Mutations in a minibinder against A7UA95

The target was the protein with UniProt accession A7UA95.

Target sequence: ASLSLLSISDLVPDLQFIFFWMSNAIEILYFIQQKSPAYMQTIELMDDKAGSKESLLSATISANEEAMTILEEVIMYTFQQCVYYITKTLYVVLPGLLDCNPFGTEPSSEQCRRAAGVCVCAVCVMPEAVRRVVSVFQTTSDLLQQYQVHSEIQSQMFAYLFFFTNVSLFNQLIDKGPARGWFQRSRVLQIQASVKILLDWAKGAGHNHLAQKFFAKFCSTVTILASPPQQLSQMSWKALCAEHPSLKPVQLHRILTQYQLMAELGPLPIWQPSSEDEAYIYRTVDLLESFENH

Starting binder sequence: SKVRITIEVEGPPRVAEILARVIRWLAEKMGAEEVEVRVEDGRVTITITGLSEEMAKYLLELIKRLAEKYGVKVTYEIEEL

The predicted pose of the binder on its target:
Amino acid sequence: ASLSLLSISDLVPDLQFIFFWMSNAIEILYFIQQKSPAYMQTIELMDDKAGSKESLLSATISANEEAMTILEEVIMYTFQQCVYYITKTLYVVLPGLLDCNPFGTEPSSEQCRRAAGVCVCAVCVMPEAVRRVVSVFQTTSDLLQQYQVHSEIQSQMFAYLFFFTNVSLFNQLIDKGPARGWFQRSRVLQIQASVKILLDWAKGAGHNHLAQKFFAKFCSTVTILASPPQQLSQMSWKALCAEHPSLKPVQLHRILTQYQLMAELGPLPIWQPSSEDEAYIYRTVDLLESFENH
Amino acid sequence: SKVRITIEVEGPPRVAEILARVIRWLAEKMGAEEVEVRVEDGRVTITITGLSEEMAKYLLELIKRLAEKYGVKVTYEIEEL
Repeated sequence: ASLSLLSISDLVPDLQFIFFWMSNAIEILYFIQQKSPAYMQTIELMDDKAGSKESLLSATISANEEAMTILEEVIMYTFQQCVYYITKTLYVVLPGLLDCNPFGTEPSSEQCRRAAGVCVCAVCVMPEAVRRVVSVFQTTSDLLQQYQVHSEIQSQMFAYLFFFTNVSLFNQLIDKGPARGWFQRSRVLQIQASVKILLDWAKGAGHNHLAQKFFAKFCSTVTILASPPQQLSQMSWKALCAEHPSLKPVQLHRILTQYQLMAELGPLPIWQPSSEDEAYIYRTVDLLESFENH
Repeated sequence: SKVRITIEVEGPPRVAEILARVIRWLAEKMGAEEVEVRVEDGRVTITITGLSEEMAKYLLELIKRLAEKYGVKVTYEIEEL
């Protein structure tokens, strides 16, 4: 039973029920929007005896407005419920991306070792931890397609799932990374390879833009941490902010501090915050991201 | 102007159950005074009392569209109160 909470497949019956509701509500809303003007025109063309035409038109407008309001509430509610169940599963499986080794430990890992400094995606193997995360995204995609959910709603759902993935991984890296050794260069390269597998899935599924936009903070963090020391130490604070706009000053400062420690670049600060950012690099309330306001 | 609608849904039991739940929810949101659902040997009967005639006709059009999409057979009667 507890193992079933680690797999999206155990939630599929509940998700199918909720997607059924959402798909129905979207279909009905679309139908009302398309048919309402034609029905109103039909009423206007009717012979008007004793003013019944105006009464029918008013009642029809009121009924349409009530139905649309109800359906919008159903869509919003079912969307929130889908997101709730899917993100419960994501919350459980996402931490494994930070601990897994996509390069493997078998003889085939010589192939990974030869390419590790050049291209992480070409030699990556899908470890179980990455497969579990990809499975959540793939199952969600399959259900959305099965129930023919409108493409705009599908985009909103994946935008939120990438946002949730971003926040969850970023917060865990920042909060637990020092104790777990996740800032060590070999681990960062492993994390980068694991993230690449998810990004490749997103590209193949047609969601690359959403991943680029909503998964940006964690990806920027990993990009900075994976950078060669000679390249990164030569970049100014302003240049890093411009290249990584998703990172708040306190977040960038923390990442660079960990980078400097792990790259053994000495104790003296290499990157000097701009004067306007200097006030914000110690705002610990802004260090971790909130799952709210999506 | 108030009516009673009796709706019968025939089809796969899981689909019929889901449709009945959606219909109950919609009817209640649209102002139905009473909604009764009965399940008998693969048929689901939904009785909705107290909707205005205009809302009832609108609800039935919605149900017909749902039935077509999900491959269930829906029949209905409207009775003035």

All structures and effects on binding were computed predictions, and none was measured.

The first variant carried the binder mutations Lys29Asn/Leu62Trp/Leu66Met, one in the first helix and two in the second. The old residues had no assignable contacts, since the starting binder could not be placed reliably on the target. The complex bearing these mutations was predicted to be just as poor. Its placement remained uncertain, and the mutations were dropped.

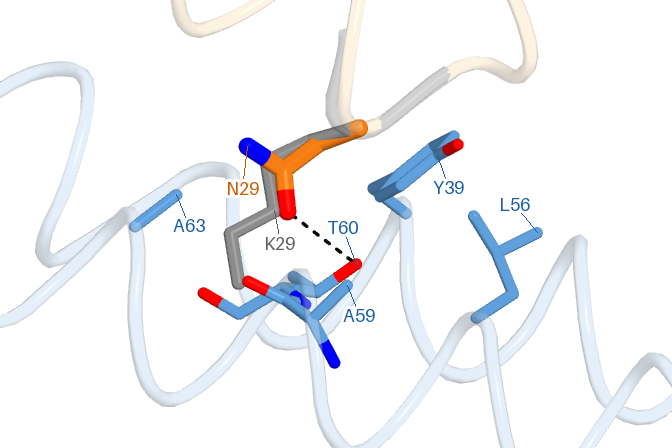
Lys29Asn near target Tyr39, Leu56, Ala59, Thr60 and Ala63, with the old binder laid onto the new pose, the old side chain gray, the new one orange and target residues blue. Only one of the repeated predictions is pictured each time, with dashes for its possible hydrogen bonds; the text counts only contacts that most of the models share.

Lys29Glu/Glu54Arg reversed a charge in each helix of the starting binder, again at residues without defined partners. With these mutations, the target was expected to be held equally poorly. No dependable binding mode emerged, and the start remained the running best.

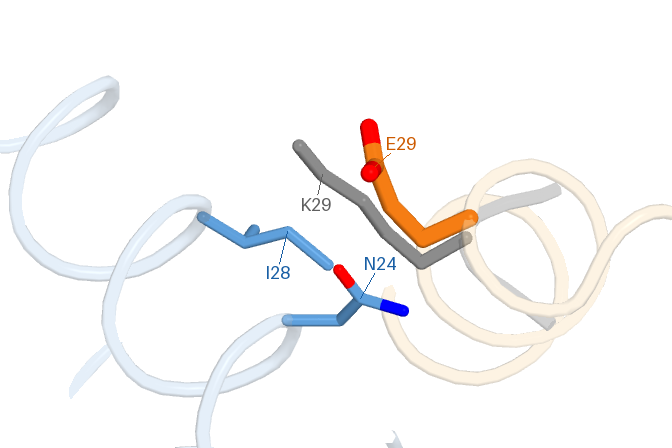
Lys29Glu near target Asn24 and Ile28, with the old binder laid onto the new pose.

Glu54Arg/Arg65Tyr replaced two charged residues of the second helix, whose contacts were likewise unknown. The change was neutral for predicted binding. The binder still had no settled position, and the pair was set aside.

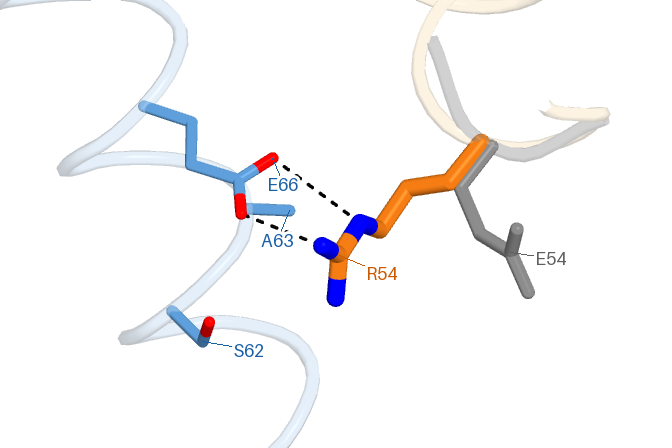
Glu54Arg near target Ser62, Ala63 and Glu66, with the old binder superposed on the new pose.

Leu19Ile/Met30Ala/Ile63Leu altered two hydrophobic residues in the first helix and one in the second, none with established contacts. Under this variant, the modelled interaction was far more favourable, and it became the running best. The binder now had a defined position, with its Ala30 against target Phe20 and Trp21. Its Ile19 only grazed target Ile70, and its Leu63 made no lasting contact. A small methyl group may have let the helix approach the aromatic rings, although this variant alone could not separate the three mutations.

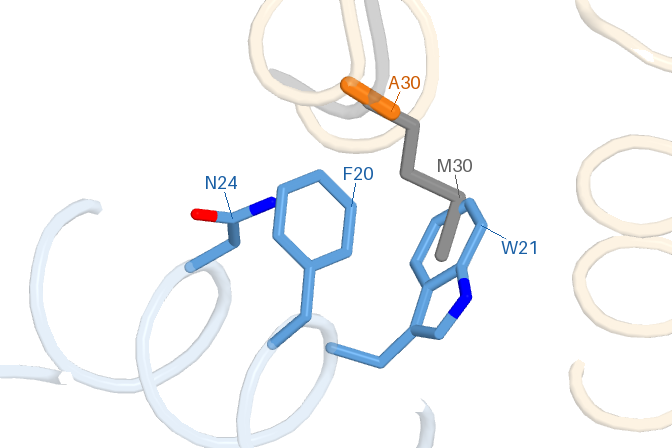
Met30Ala beside target Phe20, Trp21 and Asn24, with the old binder laid onto the new pose.

Leu62Ile changed a second-helix leucine that rested on target Trp21, Val74 and Tyr77. The resulting complex was predicted to be looser than with the running best, and leucine stayed. Isoleucine kept those partners and added target Thr78, but binder Tyr58 lost its packing against target Trp21 and Thr78 and moved its hydrogen bond from target Gln81 to Asp14. Branching nearer the backbone may have unsettled this neighbour in this particular sequence.

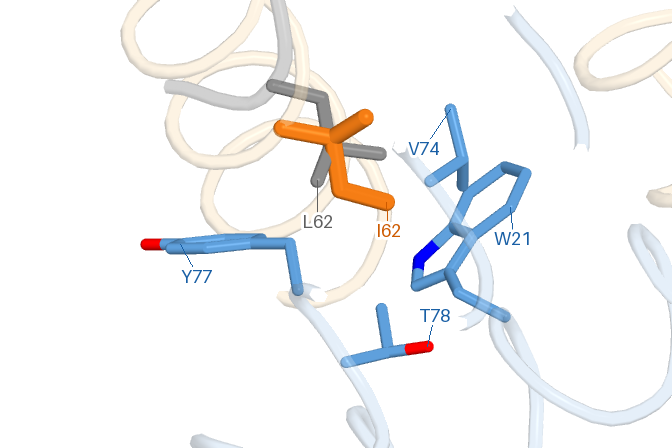
Leu62Ile among target Trp21, Val74, Tyr77 and Thr78.

Ala30Met restored methionine where alanine touched target Phe20 and Trp21. Had it been adopted, the predicted hold on the target would have been far weaker. The binder lost its defined position, probably because the longer side chain could not fit against the rings. This reversal suggested that Met30Ala had been essential to the earlier gain.

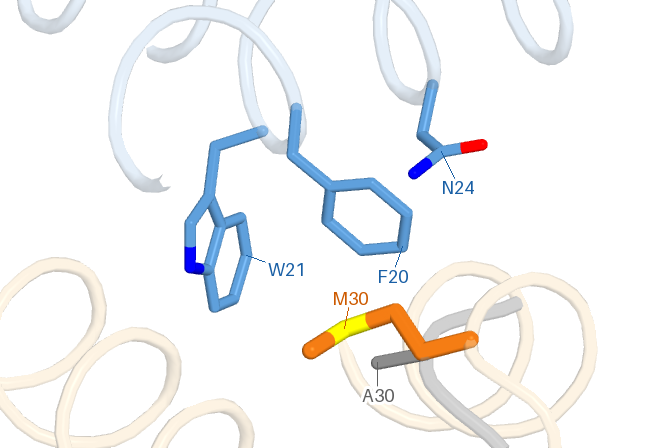
Ala30Met beside target Phe20, Trp21 and Asn24.

Glu54Arg/Arg65Tyr was then tried on the running best, in which Glu54 lay against target Phe17, while Arg65 formed a salt bridge with target Glu73 and leaned on target Tyr77. The change helped predicted binding and was carried forward. Arg54 kept the Phe17 contact and added a salt bridge to target Asp14, plausibly replacing repulsion with attraction. Tyr65 hydrogen-bonded to target Glu73 and packed against both it and Tyr77. Neither mutation was tested alone, but the pair, ineffective in the starting binder, apparently needed an interface that was already formed.

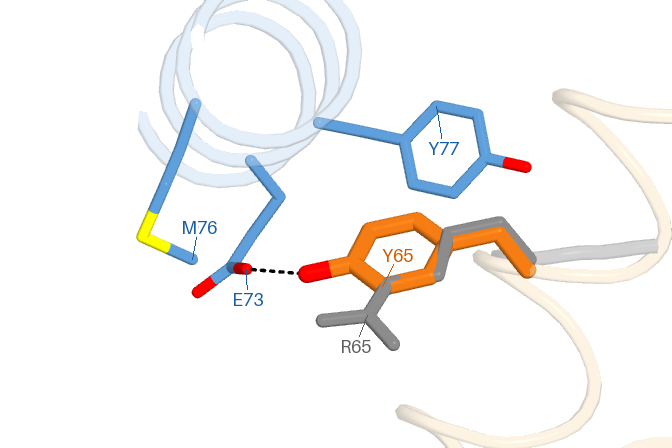
Arg65Tyr beside target Glu73, Met76 and Tyr77.

Ala30Phe/Leu66Ile replaced the alanine facing target Phe20 and Trp21 and a second-helix leucine touching target Ile70 and Val74. Under this variant, the computed interaction was strongly disfavoured, and both mutations were discarded. Ile66 kept the same partners, and Phe30 additionally reached target Asn24. However, binder Leu26 shifted from target Ile28 and Val74 to Trp21. Bulk at position 30 was the likelier cause, given the methionine result, though a cost from Leu66Ile was not excluded.

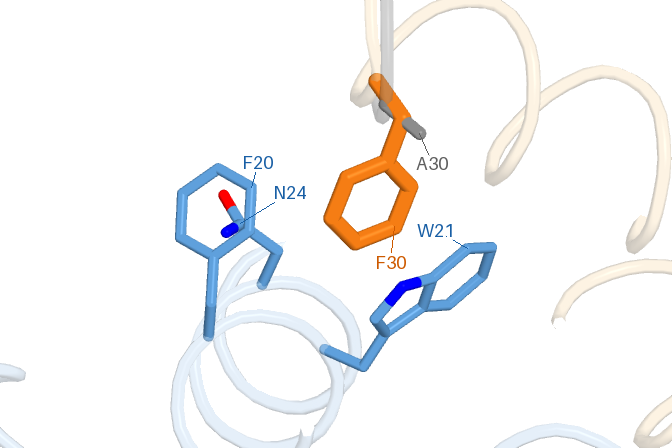
Ala30Phe beside target Phe20, Trp21 and Asn24.

Ile19Leu/Leu62Ile changed the residue that grazed target Ile70 and the one resting on target Trp21, Val74 and Tyr77. The complex was predicted to be about as tight as with the running best, which was retained. Leu19 packed more fully against target Ile70, and Ile62 again reached target Thr78. Elsewhere, binder Arg21 gained a hydrogen bond to target Asn64, while binder Arg14 lost contacts with target Ser62 and Glu66, so gains and losses may have cancelled.

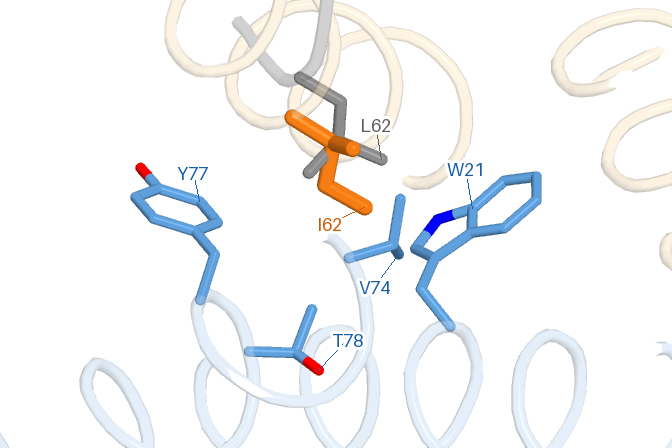
Leu62Ile with target Trp21, Val74, Tyr77 and Thr78.

Glu61Met/Leu62Ile combined the same leucine mutation with replacement of the adjacent glutamate, which touched target Tyr77 and hydrogen-bonded to it and to target Gln81. The change was roughly neutral for modelled binding and was not kept. Met61 gave up the hydrogen bonds but stayed against Tyr77, while Ile62 traded that tyrosine for target Thr78. Nonpolar packing on the ring perhaps made up for the lost polar contacts.

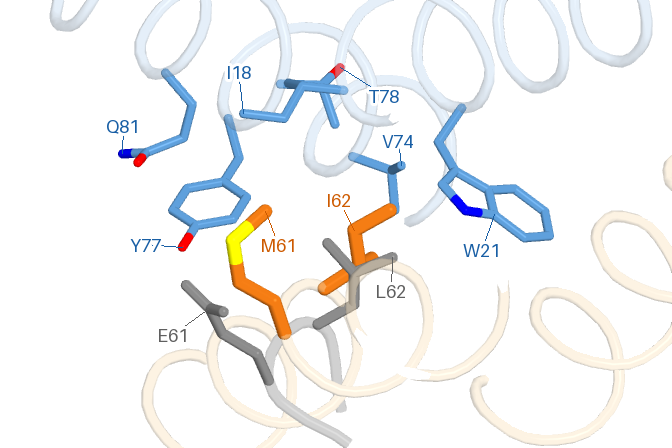
Glu61Met and Leu62Ile near target Trp21, Val74, Tyr77, Thr78 and Gln81.

Glu53Lys reversed the charge of a second-helix residue with no persistent target contact. The target was expected to be held about equally tightly, and glutamate stayed. Lysine found no partner either, so the position was probably too remote for its charge to matter.

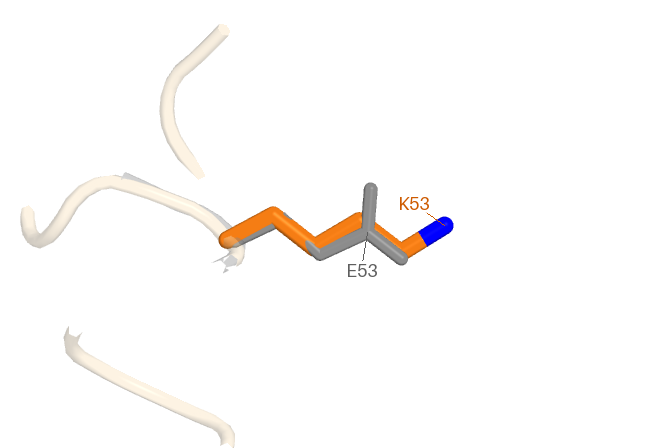
Glu53Lys, with no target residue near enough to be drawn.

Lys29Glu/Glu61Met/Leu62Ile revisited the pair facing target Tyr77 and also replaced Lys29, which touched target Asn24, Glu27 and Ile28 and formed a salt bridge with Glu27. Under this variant, the predicted interaction was slightly favoured, and all three mutations entered the running best. Glu29 lost target Glu27 but kept the other partners, and Met61 and Ile62 packed as in the double variant. Binder Leu26 left target Val74, gaining contact with target Trp21 and a backbone hydrogen bond to target Asn24. Comparison with Glu61Met/Leu62Ile pointed to Lys29Glu for the small gain in this setting, although the contacts did not clearly explain why giving up a salt bridge helped.

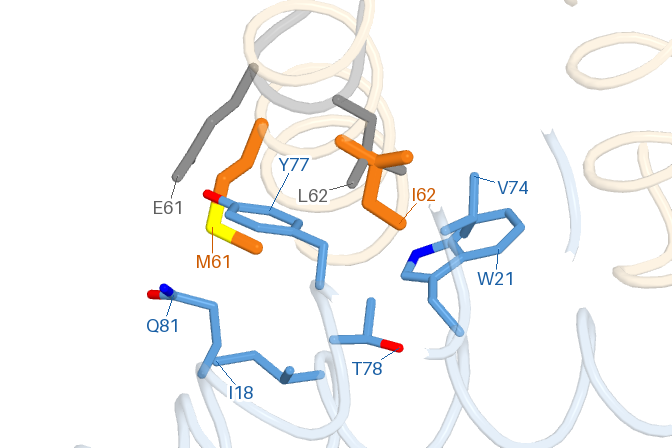
Glu61Met and Leu62Ile among target Ile18, Trp21, Val74, Tyr77, Thr78 and Gln81.

Ala30Trp put an indole in place of the methyl group touching target Phe20 and Trp21. The complex was predicted to be far looser than with the running best, and alanine stayed. The binder could no longer be placed with confidence, consistent with the crowding inferred for methionine and phenylalanine.

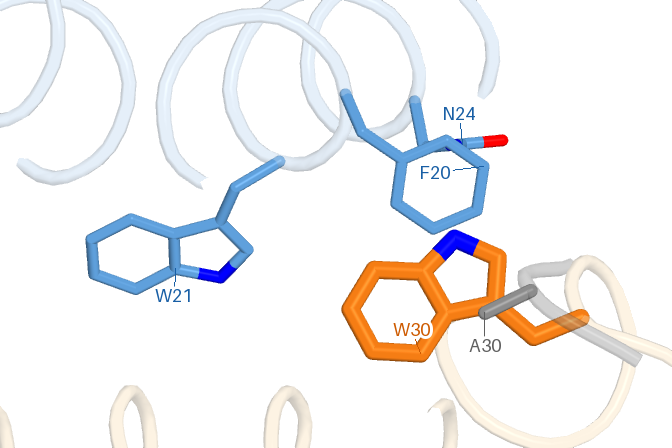
Ala30Trp beside target Phe20, Trp21 and Asn24.

Tyr70Leu replaced a second-helix tyrosine that lay against target Ile70. With leucine there, the computed hold on the target was about the same, and the running best was unchanged. Leucine kept that contact, suggesting that a hydrophobic surface sufficed without the ring or hydroxyl.

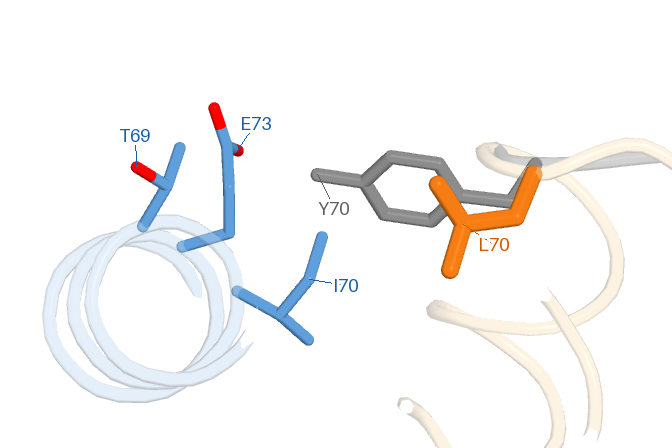
Tyr70Leu near target Thr69, Ile70 and Glu73.

The best design overall carried Leu19Ile/Lys29Glu/Met30Ala/Glu54Arg/Glu61Met/Leu62Ile/Ile63Leu/Arg65Tyr. It had a confidently modelled interface and was predicted to bind far better than the start.

Final binder sequence: SKVRITIEVEGPPRVAEIIARVIRWLAEEAGAEEVEVRVEDGRVTITITGLSERMAKYLLMILKYLAEKYGVKVTYEIEEL

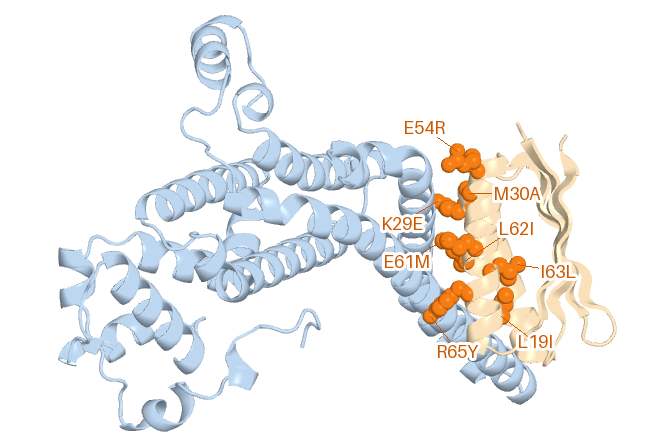
The final complex, with the target pale blue, the binder pale orange and side chains that differ from the start as orange spheres.

For this target, the predictions favoured two binder helices covering a largely hydrophobic helical surface. On the first, binder Ile18 and Val22 lay against target Ala67 and Ile70, and binder Trp25 and Leu26 against target Ile28. On the second, binder Met55, Tyr58, Leu59, Ile62 and Leu66 covered a patch including target Phe17, Trp21 and Val74. At the acidic edges, the predictions favoured binder Arg54 and Tyr65 together, offering a positive charge to target Asp14 and an aromatic hydrogen-bond donor to target Glu73. Binder positions 19, 53, 61 and 70 appeared tolerant of the alternatives tried, whereas isoleucine at 62 was unfavourable alone and acceptable alongside other mutations. The clearest preference was for a small side chain, alanine, at binder position 30 against target Phe20 and Trp21, where every bulkier replacement came with far weaker predicted binding.